Researcher: Which surface does the binder cover? The target is a bacterial archease domain-containing protein.

Target sequence: MTYRFVPHTADIRASIEAPTFRRLLEDLVQVLRELVAGDRPVQPHTARVIAVQAPDPPELLLALSREILDAFQLDGFVPARLEIDTLTQPPEPPSLRGRVLGEQFDPARHETQPEIKAVTRHGLVAEPTTEGWRAALLFDV

Starting binder: DESREERIREILDRFFKRYEAGEFKHFVHVAKELKKELEKYFSPEETKEIRRLFLEIWRSRRR

Predicted complex (target, then binder):
């Protein structure tokens, strides 16, 4: 009787703690920046308008993450930071409108490993705490 | 439209093969080159839809 465990592709889990829902979302974009570009500088040369809404905070984080990751993978837009104009949060269905600042992907400056493919609902958490908010997200590689 | 679907399938298959053969070091690069090819045959709206399909197929190929 013989078996072995094989190495699996390591997914990346991110954990965020923030004092407010606004800061949670801003920090999520910093997580995405680091996943896409590592510790490399990302200049806020251009802006992309962003508007997302969702029935609850986990789904809002997912929608925001997916929109930014799509812009990177399809258009080469590397996120630098989130600027929020309007924000609705619980007890209302959450929504945000604003922009993501960033620049065009330059492999000499931004390329990092591993390459992120997607964000998933697996283990997705975004909930209030006594100290503010916490979130957990899983990114496939 | 049978001919349209065949063209889409042929283009996507060709670009995935080029990506898997290592011609592109990053997905952003293959997505950029795919856009150029699709623009020869498809409207901006169709190109956007086909590029999204390509991305979702790539995401589903976990090995």
């Amino acid at each position: 009787m013989t078996y072995r465990f094989v190495p699996h592709t390591a997914d990346i889990r991110a954990s965020i703690e923030a004092p407010t829902f606004r800061r949670l979302l801003e920090d999520l974009v910093q997580v995405l920046r680091e996943l896409v570009a590592g510790d490399r500088p990302v200049q806020p040369h251009t802006a992309r308008v962003i508007a997302v809404q969702a029935p609850d905070p986990p789904e809002l984080l997912l929608a925001l993450s997916r929109e930014i990751l799509d812009a990177f993978q399809l258009d080469g837009f590397v996120p630098a930071r989130l600027e929020i104009d309007t924000l609705t949060q619980p007890p209302e269905p959450p929504s945000l409108r604003g922009r993501v600042l960033g620049e065009q992907f330059d492999p000499a400056r931004h390329e990092t490993q591993p390459e992120i493919k997607a964000v998933t609902r697996h283990g997705l958490v975004a909930e209030p705490t006594t100290e503010g908010w916490r979130a957990a997200l899983l990114f496939d590689v | 439209d049978e001919s349209r679907e065949e063209r889409i399938r042929e283009i996507l298959d060709r670009f995935f093969k080029r990506y898997e053969a290592g011609e592109f070091k990053h997905f952003v690069h293959v997505a950029k080159e795919l856009k150029k090819e699709l623009e020869k045959y498809f409207s901006p709206e169709e190109t956007k839809e086909i590029r999204r399909l390509f991305l979702e197929i790539w995401r589903s190929r976990r090995r």

Modeller: It covers the end of a target helix, Asp70 to Asp75, and nearby loop and strand residues, including Phe105, Glu115 and Lys117. The binder uses mainly its second and third helices. All structures and binding outcomes here are computed, and none is measured.

Researcher: In the first trial, would p.Ala31Gly make a stronger or weaker candidate for binding?

Modeller: Weaker, the prediction suggests. Ala31, in the binder's second helix, grazes the target's Gln73 and Leu74, while glycine only brushes Leu74. Losing the methyl group probably costs some packing and makes the helix more flexible. We keep alanine.

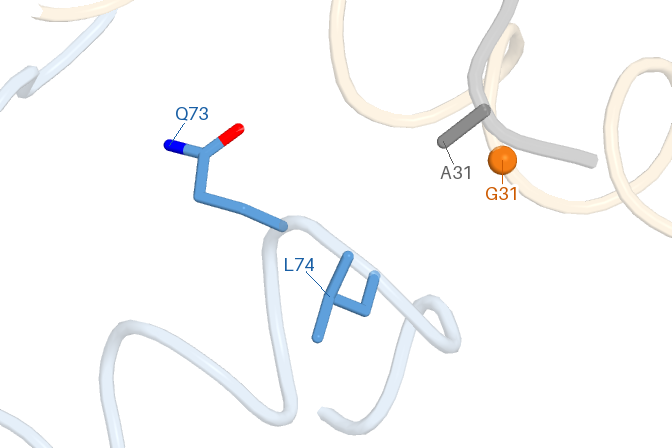
The p.Ala31Gly change beside target Gln73 and Leu74, with the old side chain gray, the new one orange and target residues blue. Here and below, any dashes link polar atoms that lie close in one sampled model; some don't hold up in repeat predictions, and the text doesn't count them.

Researcher: How does p.Arg52Lys affect the bound state?

Modeller: Its predicted stability is about the same. Arg52, in the third helix, forms a salt bridge with the target's Asp70. Lysine keeps the charge but loses the bridge and just grazes Leu74, so that pairing seems dispensable. The change is not adopted.

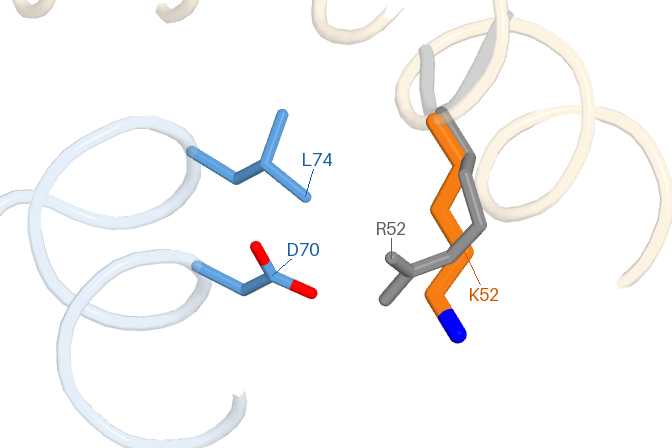
The p.Arg52Lys change with target Asp70 and Leu74.

Researcher: What happens to affinity with p.His29Leu/p.Leu55Asn?

Modeller: Predicted affinity falls sharply. Leucine at binder position 29 lies against the target's Phe105 and Pro107, as histidine does. In the third helix, Leu55 rests on the target's Asp70, Gln73 and Leu74, and asparagine trades all that for a hydrogen bond to the Gln73 backbone. The binder's Phe27 also loses its packing against Gln73. I suspect the lost hydrophobic cover at 55, though the two changes aren't separated. We keep neither.

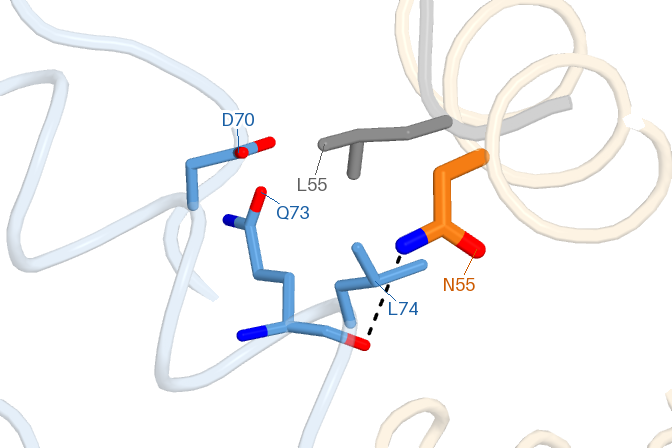
The p.Leu55Asn change with target Asp70, Gln73 and Leu74.

Researcher: Is there any binding benefit from p.Val28Phe?

Modeller: Yes, a predicted benefit. Val28, in the second helix, sits against the target's Phe72, Gln73 and Phe105. Phenylalanine keeps those contacts, reaches Gly76 and adds a backbone-to-backbone hydrogen bond with Gln73. The binder's His26, Ala31 and Lys32 also engage Thr112, Leu74 and Asp75, respectively. The larger ring plausibly fills this aromatic site better. This becomes the working design.

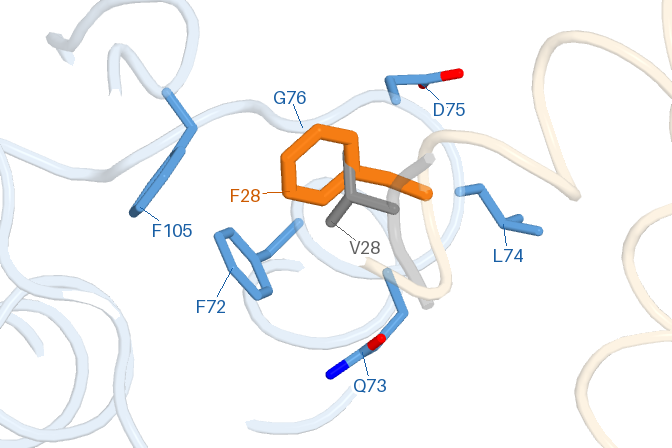
The p.Val28Phe change with target Phe72, Gln73, Gly76 and Phe105.

Researcher: Is p.Arg61Lys a stronger or weaker binder than the working design?

Modeller: Neither, it is modelled as about on par. Arg61, in the binder's tail, only skims the target's Lys117. Lysine makes a hydrogen bond to it through the binder's backbone, which needs no particular side chain. Arginine stays.

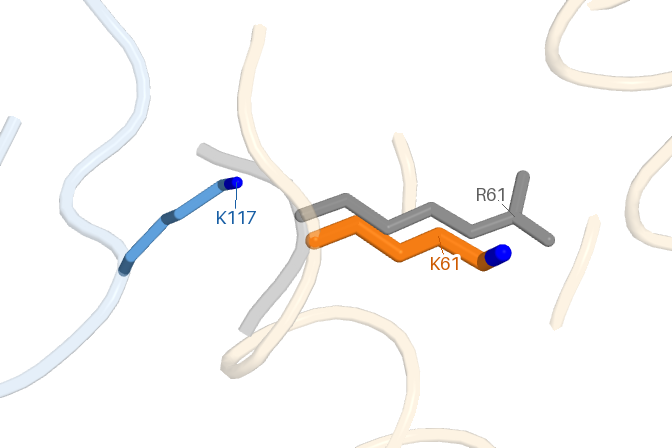
The p.Arg61Lys change with target Lys117.

Researcher: Would p.Trp58Phe/p.Arg62Pro make a stronger or weaker candidate?

Modeller: Neither, it seems equivalent in the prediction. Trp58, in the third helix, lies against the target's Gln73, Glu115 and Lys117. Phenylalanine retains the last two but loses Gln73 and a backbone hydrogen bond to Lys117. Proline in the tail grazes Lys117, as arginine does. The binder's Tyr19 loses its hydrogen bond to Glu115 while Phe27 gains packing there, so losses and gains may cancel. Neither change is adopted.

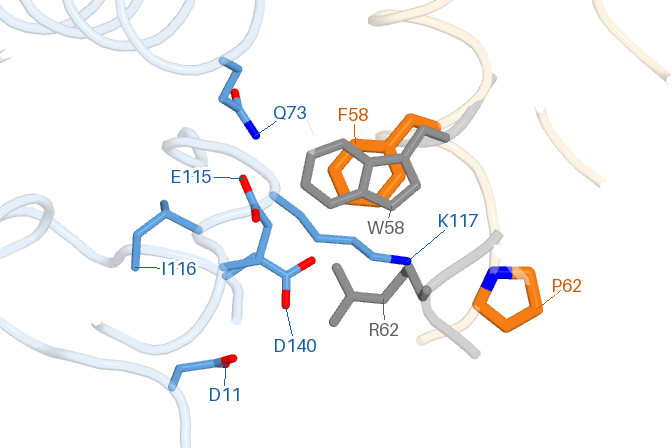
The p.Trp58Phe/p.Arg62Pro changes with target residues including Gln73, Glu115 and Lys117.

Researcher: What does p.Phe27Tyr do to the bound state?

Modeller: It is strongly destabilised in the model. Either ring at this second-helix position meets the target's Gln73, and the backbone bonds to Glu115 in both cases. But the binder's His26 moves from Phe105 to Phe72 and Glu115, and Phe28 loses both its Phe72 contact and its hydrogen bond to Gln73. Accommodating the extra hydroxyl may displace these neighbours. Phe27 stays.

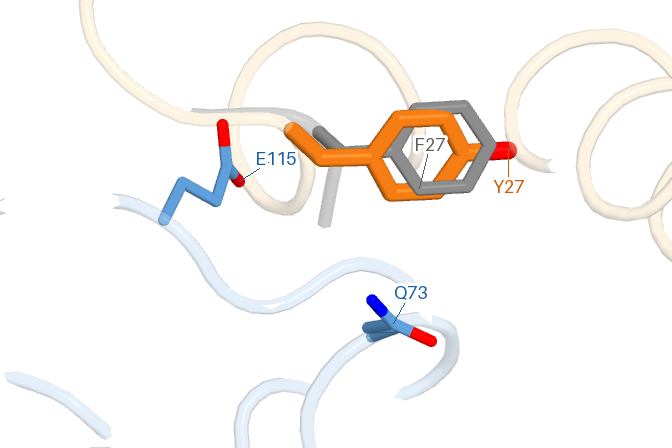
The p.Phe27Tyr change with target Gln73 and Glu115.

Researcher: How does affinity respond to p.Phe28His?

Modeller: It is predicted to fall. Histidine touches the same target residues, Phe72, Gln73, Gly76 and Phe105, and keeps the backbone hydrogen bond, so the contacts alone don't explain it. A smaller, more polar ring may be less suited to burial between two phenylalanines. We keep Phe28.

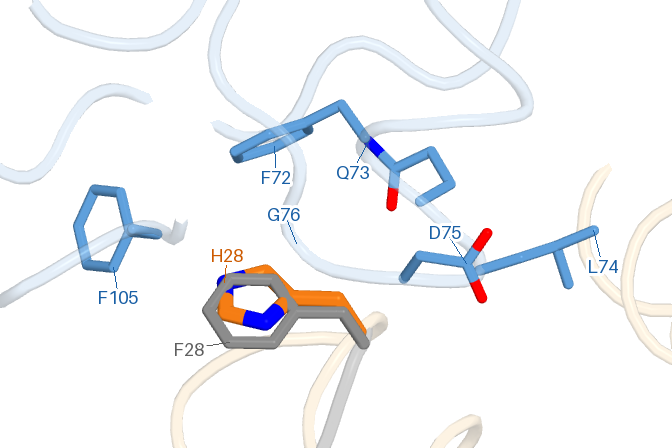
The p.Phe28His change with target Phe72, Gln73, Gly76 and Phe105.

Researcher: Any binding benefit from p.Phe28Met/p.Arg59Asn?

Modeller: None, the pair is a large predicted liability. Methionine keeps the target's Phe72, Gly76 and Phe105 but loses Gln73. In the third helix, Arg59 forms a salt bridge with the target's Asp70 and bonds to the Lys117 backbone. The shorter, neutral asparagine still contacts Lys117 but gives up the bridge. The binder's Tyr19 and Phe27 also lose their hydrogen bonds to Glu115. Either change could be responsible, and both are dropped.

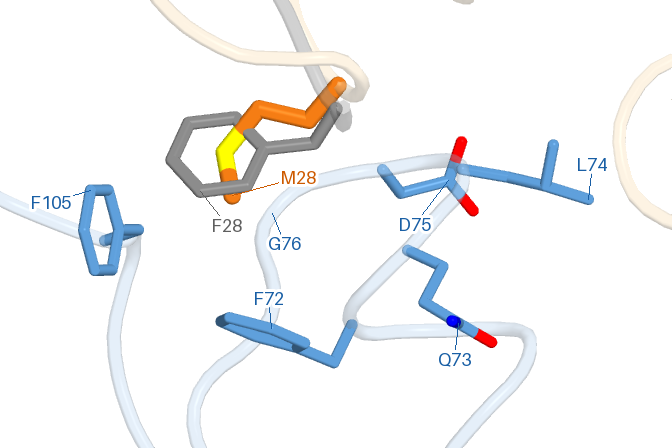
The p.Phe28Met change with target Phe72, Gln73, Gly76 and Phe105.

Researcher: Is p.Phe28Tyr/p.Ala31Tyr stronger or weaker than the working design?

Modeller: Far weaker, as predicted. In the working design, Phe28 fills its aromatic site and Ala31 sits against the target's Leu74. The variant can't be placed reliably on the target, so there are no new contacts to read. Two tyrosines a helical turn apart may crowd the interface, but that is a guess. We keep neither.

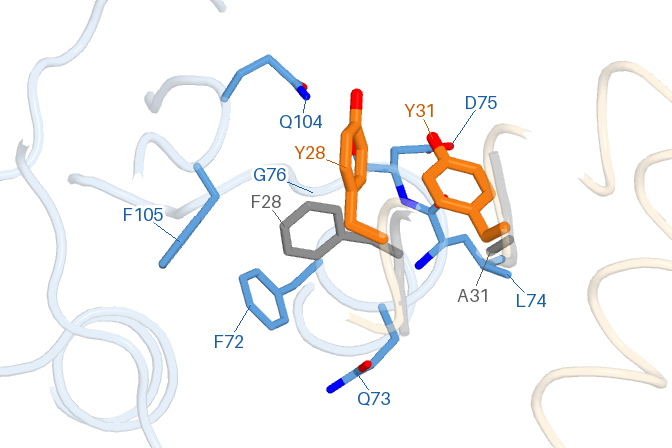
The p.Phe28Tyr/p.Ala31Tyr variant laid onto the earlier design's pose, near target Phe72, Leu74 and Phe105.

Researcher: Would p.Lys32Glu make a stronger or weaker candidate?

Modeller: Neither, the prediction is much the same. Lys32, in the second helix, leans on the target's Asp75 and hydrogen-bonds to its backbone. Glutamate makes no lasting contact. Since even a charge reversal is tolerated, the lysine seems to contribute little. The working design stands.

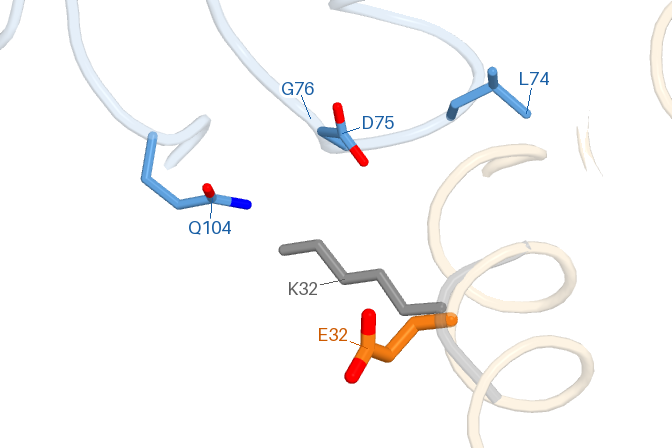
The p.Lys32Glu change with target Leu74, Asp75, Gly76 and Gln104.

Researcher: How would you characterise the impact of p.Arg62Leu on the bound state?

Modeller: It is essentially unaltered in the model. Arg62 only brushes the target's Lys117, and leucine has no stable partner. The binder's Trp58 loses its backbone hydrogen bond to Lys117 at no evident cost. This end of the tail looks peripheral, and arginine stays.

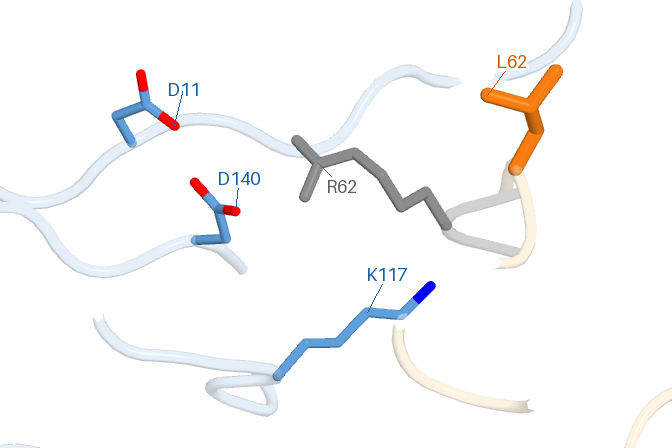
The p.Arg62Leu change with target Asp11, Lys117 and Asp140.

Researcher: What happens to affinity with p.His26Leu/p.Lys32Leu?

Modeller: Predicted affinity rises. His26, in the loop before the second helix, contacts the target's Phe105 and Thr112, and leucine extends that to Glu115. Leu32 gives up lysine's hydrogen bond but still rests on Asp75, which the binder's Phe28 now reaches too. More nonpolar packing around Phe28 may explain the gain, though neither change can claim it alone. Both enter the working design.

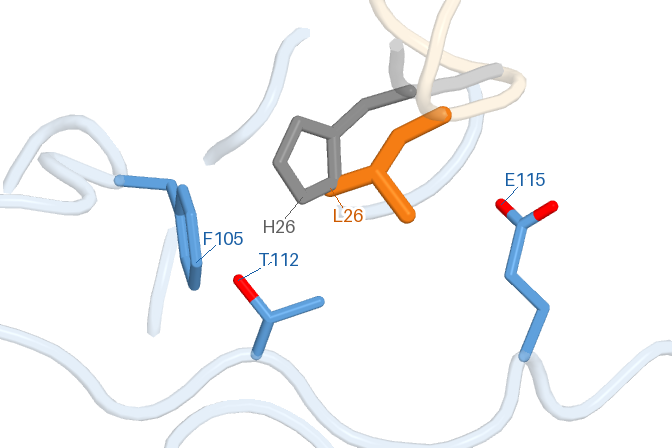
The p.His26Leu change with target Phe105, Thr112 and Glu115.

Researcher: Does p.Phe28His/p.Leu55Tyr bring any binding benefit?

Modeller: None, it's a predicted liability. Histidine keeps most of phenylalanine's contacts and has the backbone bond to the target's Gln73, but loses Asp75. Tyr55 preserves leucine's packing and adds a hydrogen bond to Asp70. Meanwhile the binder's Arg59 loses its bridge to Asp70 and lies near the target's like-charged Arg66. Histidine at 28 is unfavourable alone in the earlier trial, so tyrosine's share is unclear. Both are dropped.

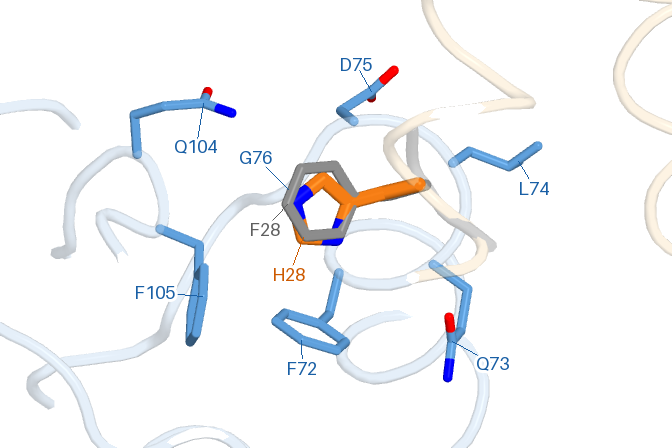
The p.Phe28His change with target Phe72, Gln73, Asp75, Gly76 and Phe105.

Researcher: Is p.Arg9Glu/p.Arg52Phe stronger or weaker than the working design?

Modeller: Neither, it is predicted to be about level. Position 9, in the binder's first helix, has no lasting target contact with either side chain. Phe52 replaces the salt bridge to the target's Asp70 with packing against Asp70 and Leu74, apparently an even exchange. Neither is carried forward.

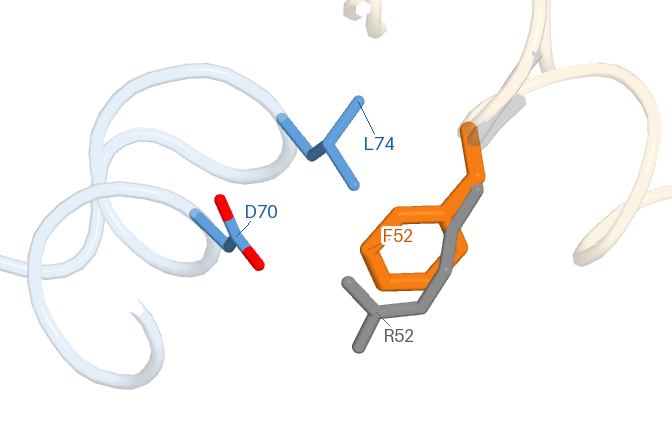
The p.Arg52Phe change with target Asp70 and Leu74.

Researcher: Would p.Lys25Tyr/p.Ala31Gly make a stronger or weaker candidate?

Modeller: Weaker, going by the prediction. Lys25, in the binder's loop, skims the target's Thr112, whereas tyrosine lies against Pro107 and Thr112 and hydrogen-bonds to the latter. Gly31 loses alanine's contact with Leu74. Glycine alone is unfavourable in the first trial, making it the likelier cause, and whatever tyrosine adds doesn't rescue the pair. We keep neither.

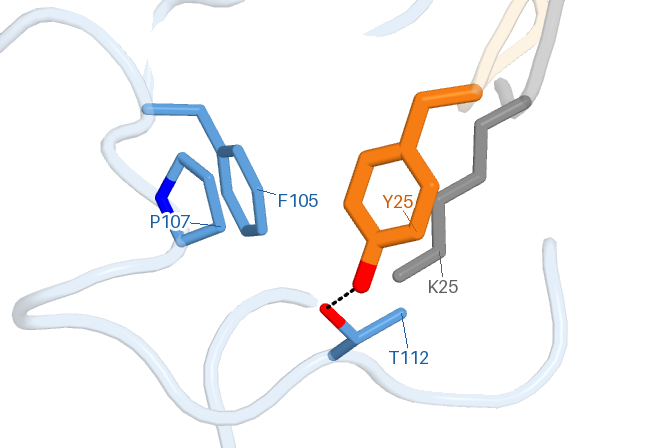
The p.Lys25Tyr change with target Phe105, Pro107 and Thr112.

Researcher: What does p.Arg52Phe alone do to the bound state?

Modeller: Its computed stability hardly moves. Again the ring lies against the target's Asp70 and Leu74 in place of the salt bridge. With lysine also tolerated, position 52 appears permissive. Arginine stays.

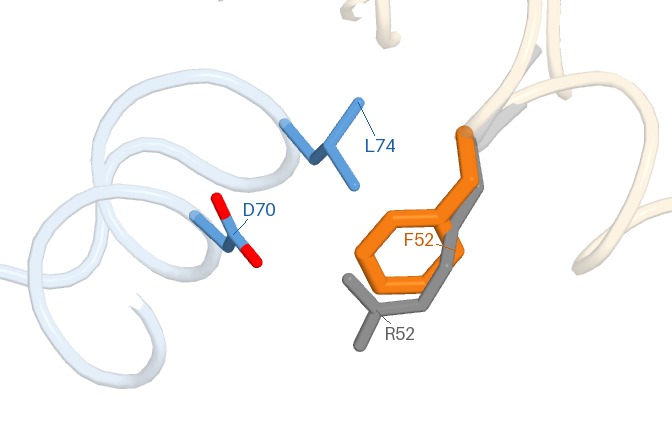
The p.Arg52Phe change on its own, with target Asp70 and Leu74.

Researcher: And what happens to affinity with p.Leu32Lys/p.Trp58Tyr?

Modeller: It is expected to fall. Lys32 regains its hydrogen bond to the backbone of the target's Asp75. Tyr58 keeps only Lys117, losing tryptophan's contacts with Gln73 and Glu115. Phenylalanine at 58 keeps Glu115 and is tolerated in its own pairing, so that contact may matter, but undoing Leu32 could also cost something. Neither change is kept.

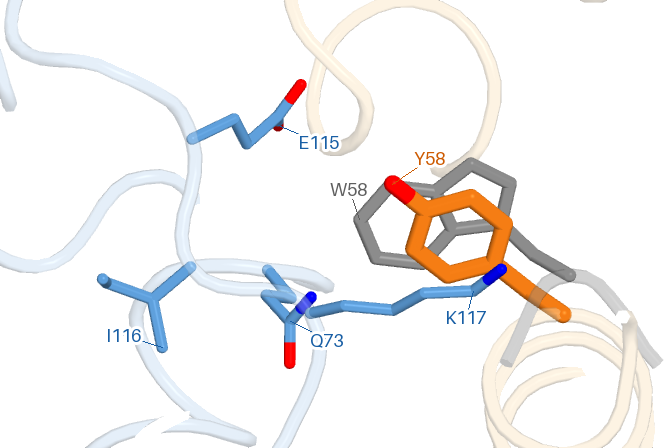
The p.Trp58Tyr change with target Gln73, Glu115, Ile116 and Lys117.

Researcher: Which design is best overall?

Modeller: The one carrying p.His26Leu/p.Val28Phe/p.Lys32Leu. It is predicted to bind far better than the start, with a confidently modelled interface.

Final binder: DESREERIREILDRFFKRYEAGEFKLFFHVALELKKELEKYFSPEETKEIRRLFLEIWRSRRR

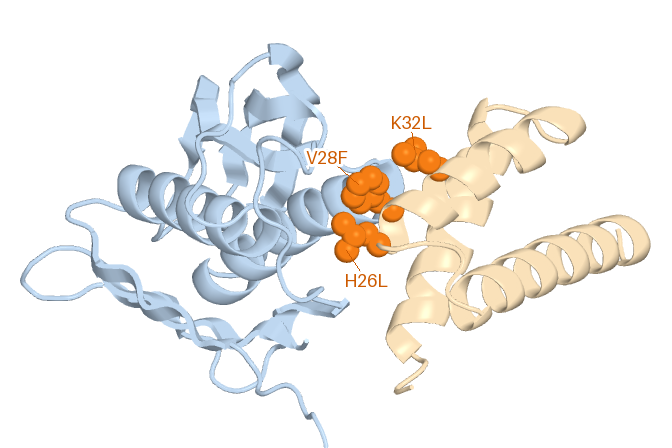
The final complex, with the target pale blue, the binder pale orange and side chains that differ from the start as orange spheres.

Researcher: So what does this target want from a binder?

Modeller: The predictions favour a nonpolar centre on the binder. That means phenylalanine at 28, against the target's Phe72, Gly76 and Phe105, phenylalanine at 27 against Gln73, and alanine at 31 against Leu74. Leucines at 26 and 32 are favoured as a pair.

On the third helix, the evidence comes from paired changes. It supports keeping Leu55 over the target helix, tryptophan or perhaps phenylalanine at 58 against Glu115 and Lys117, and Arg59 bridging to Asp70. The binder's Tyr19 bonds to Glu115, and its Arg51 to Leu74 and Asp75, but neither is varied. Positions 9, 52, 61 and 62 tolerate the substitutions tried.

The predictions argue against tyrosine at 27, histidine at 28 and glycine at 31. They also disfavour tyrosines at 28 and 31 together and, less certainly, asparagine at 55 or 59. Close nonpolar packing seems to matter more here than extra polar contacts at the edge.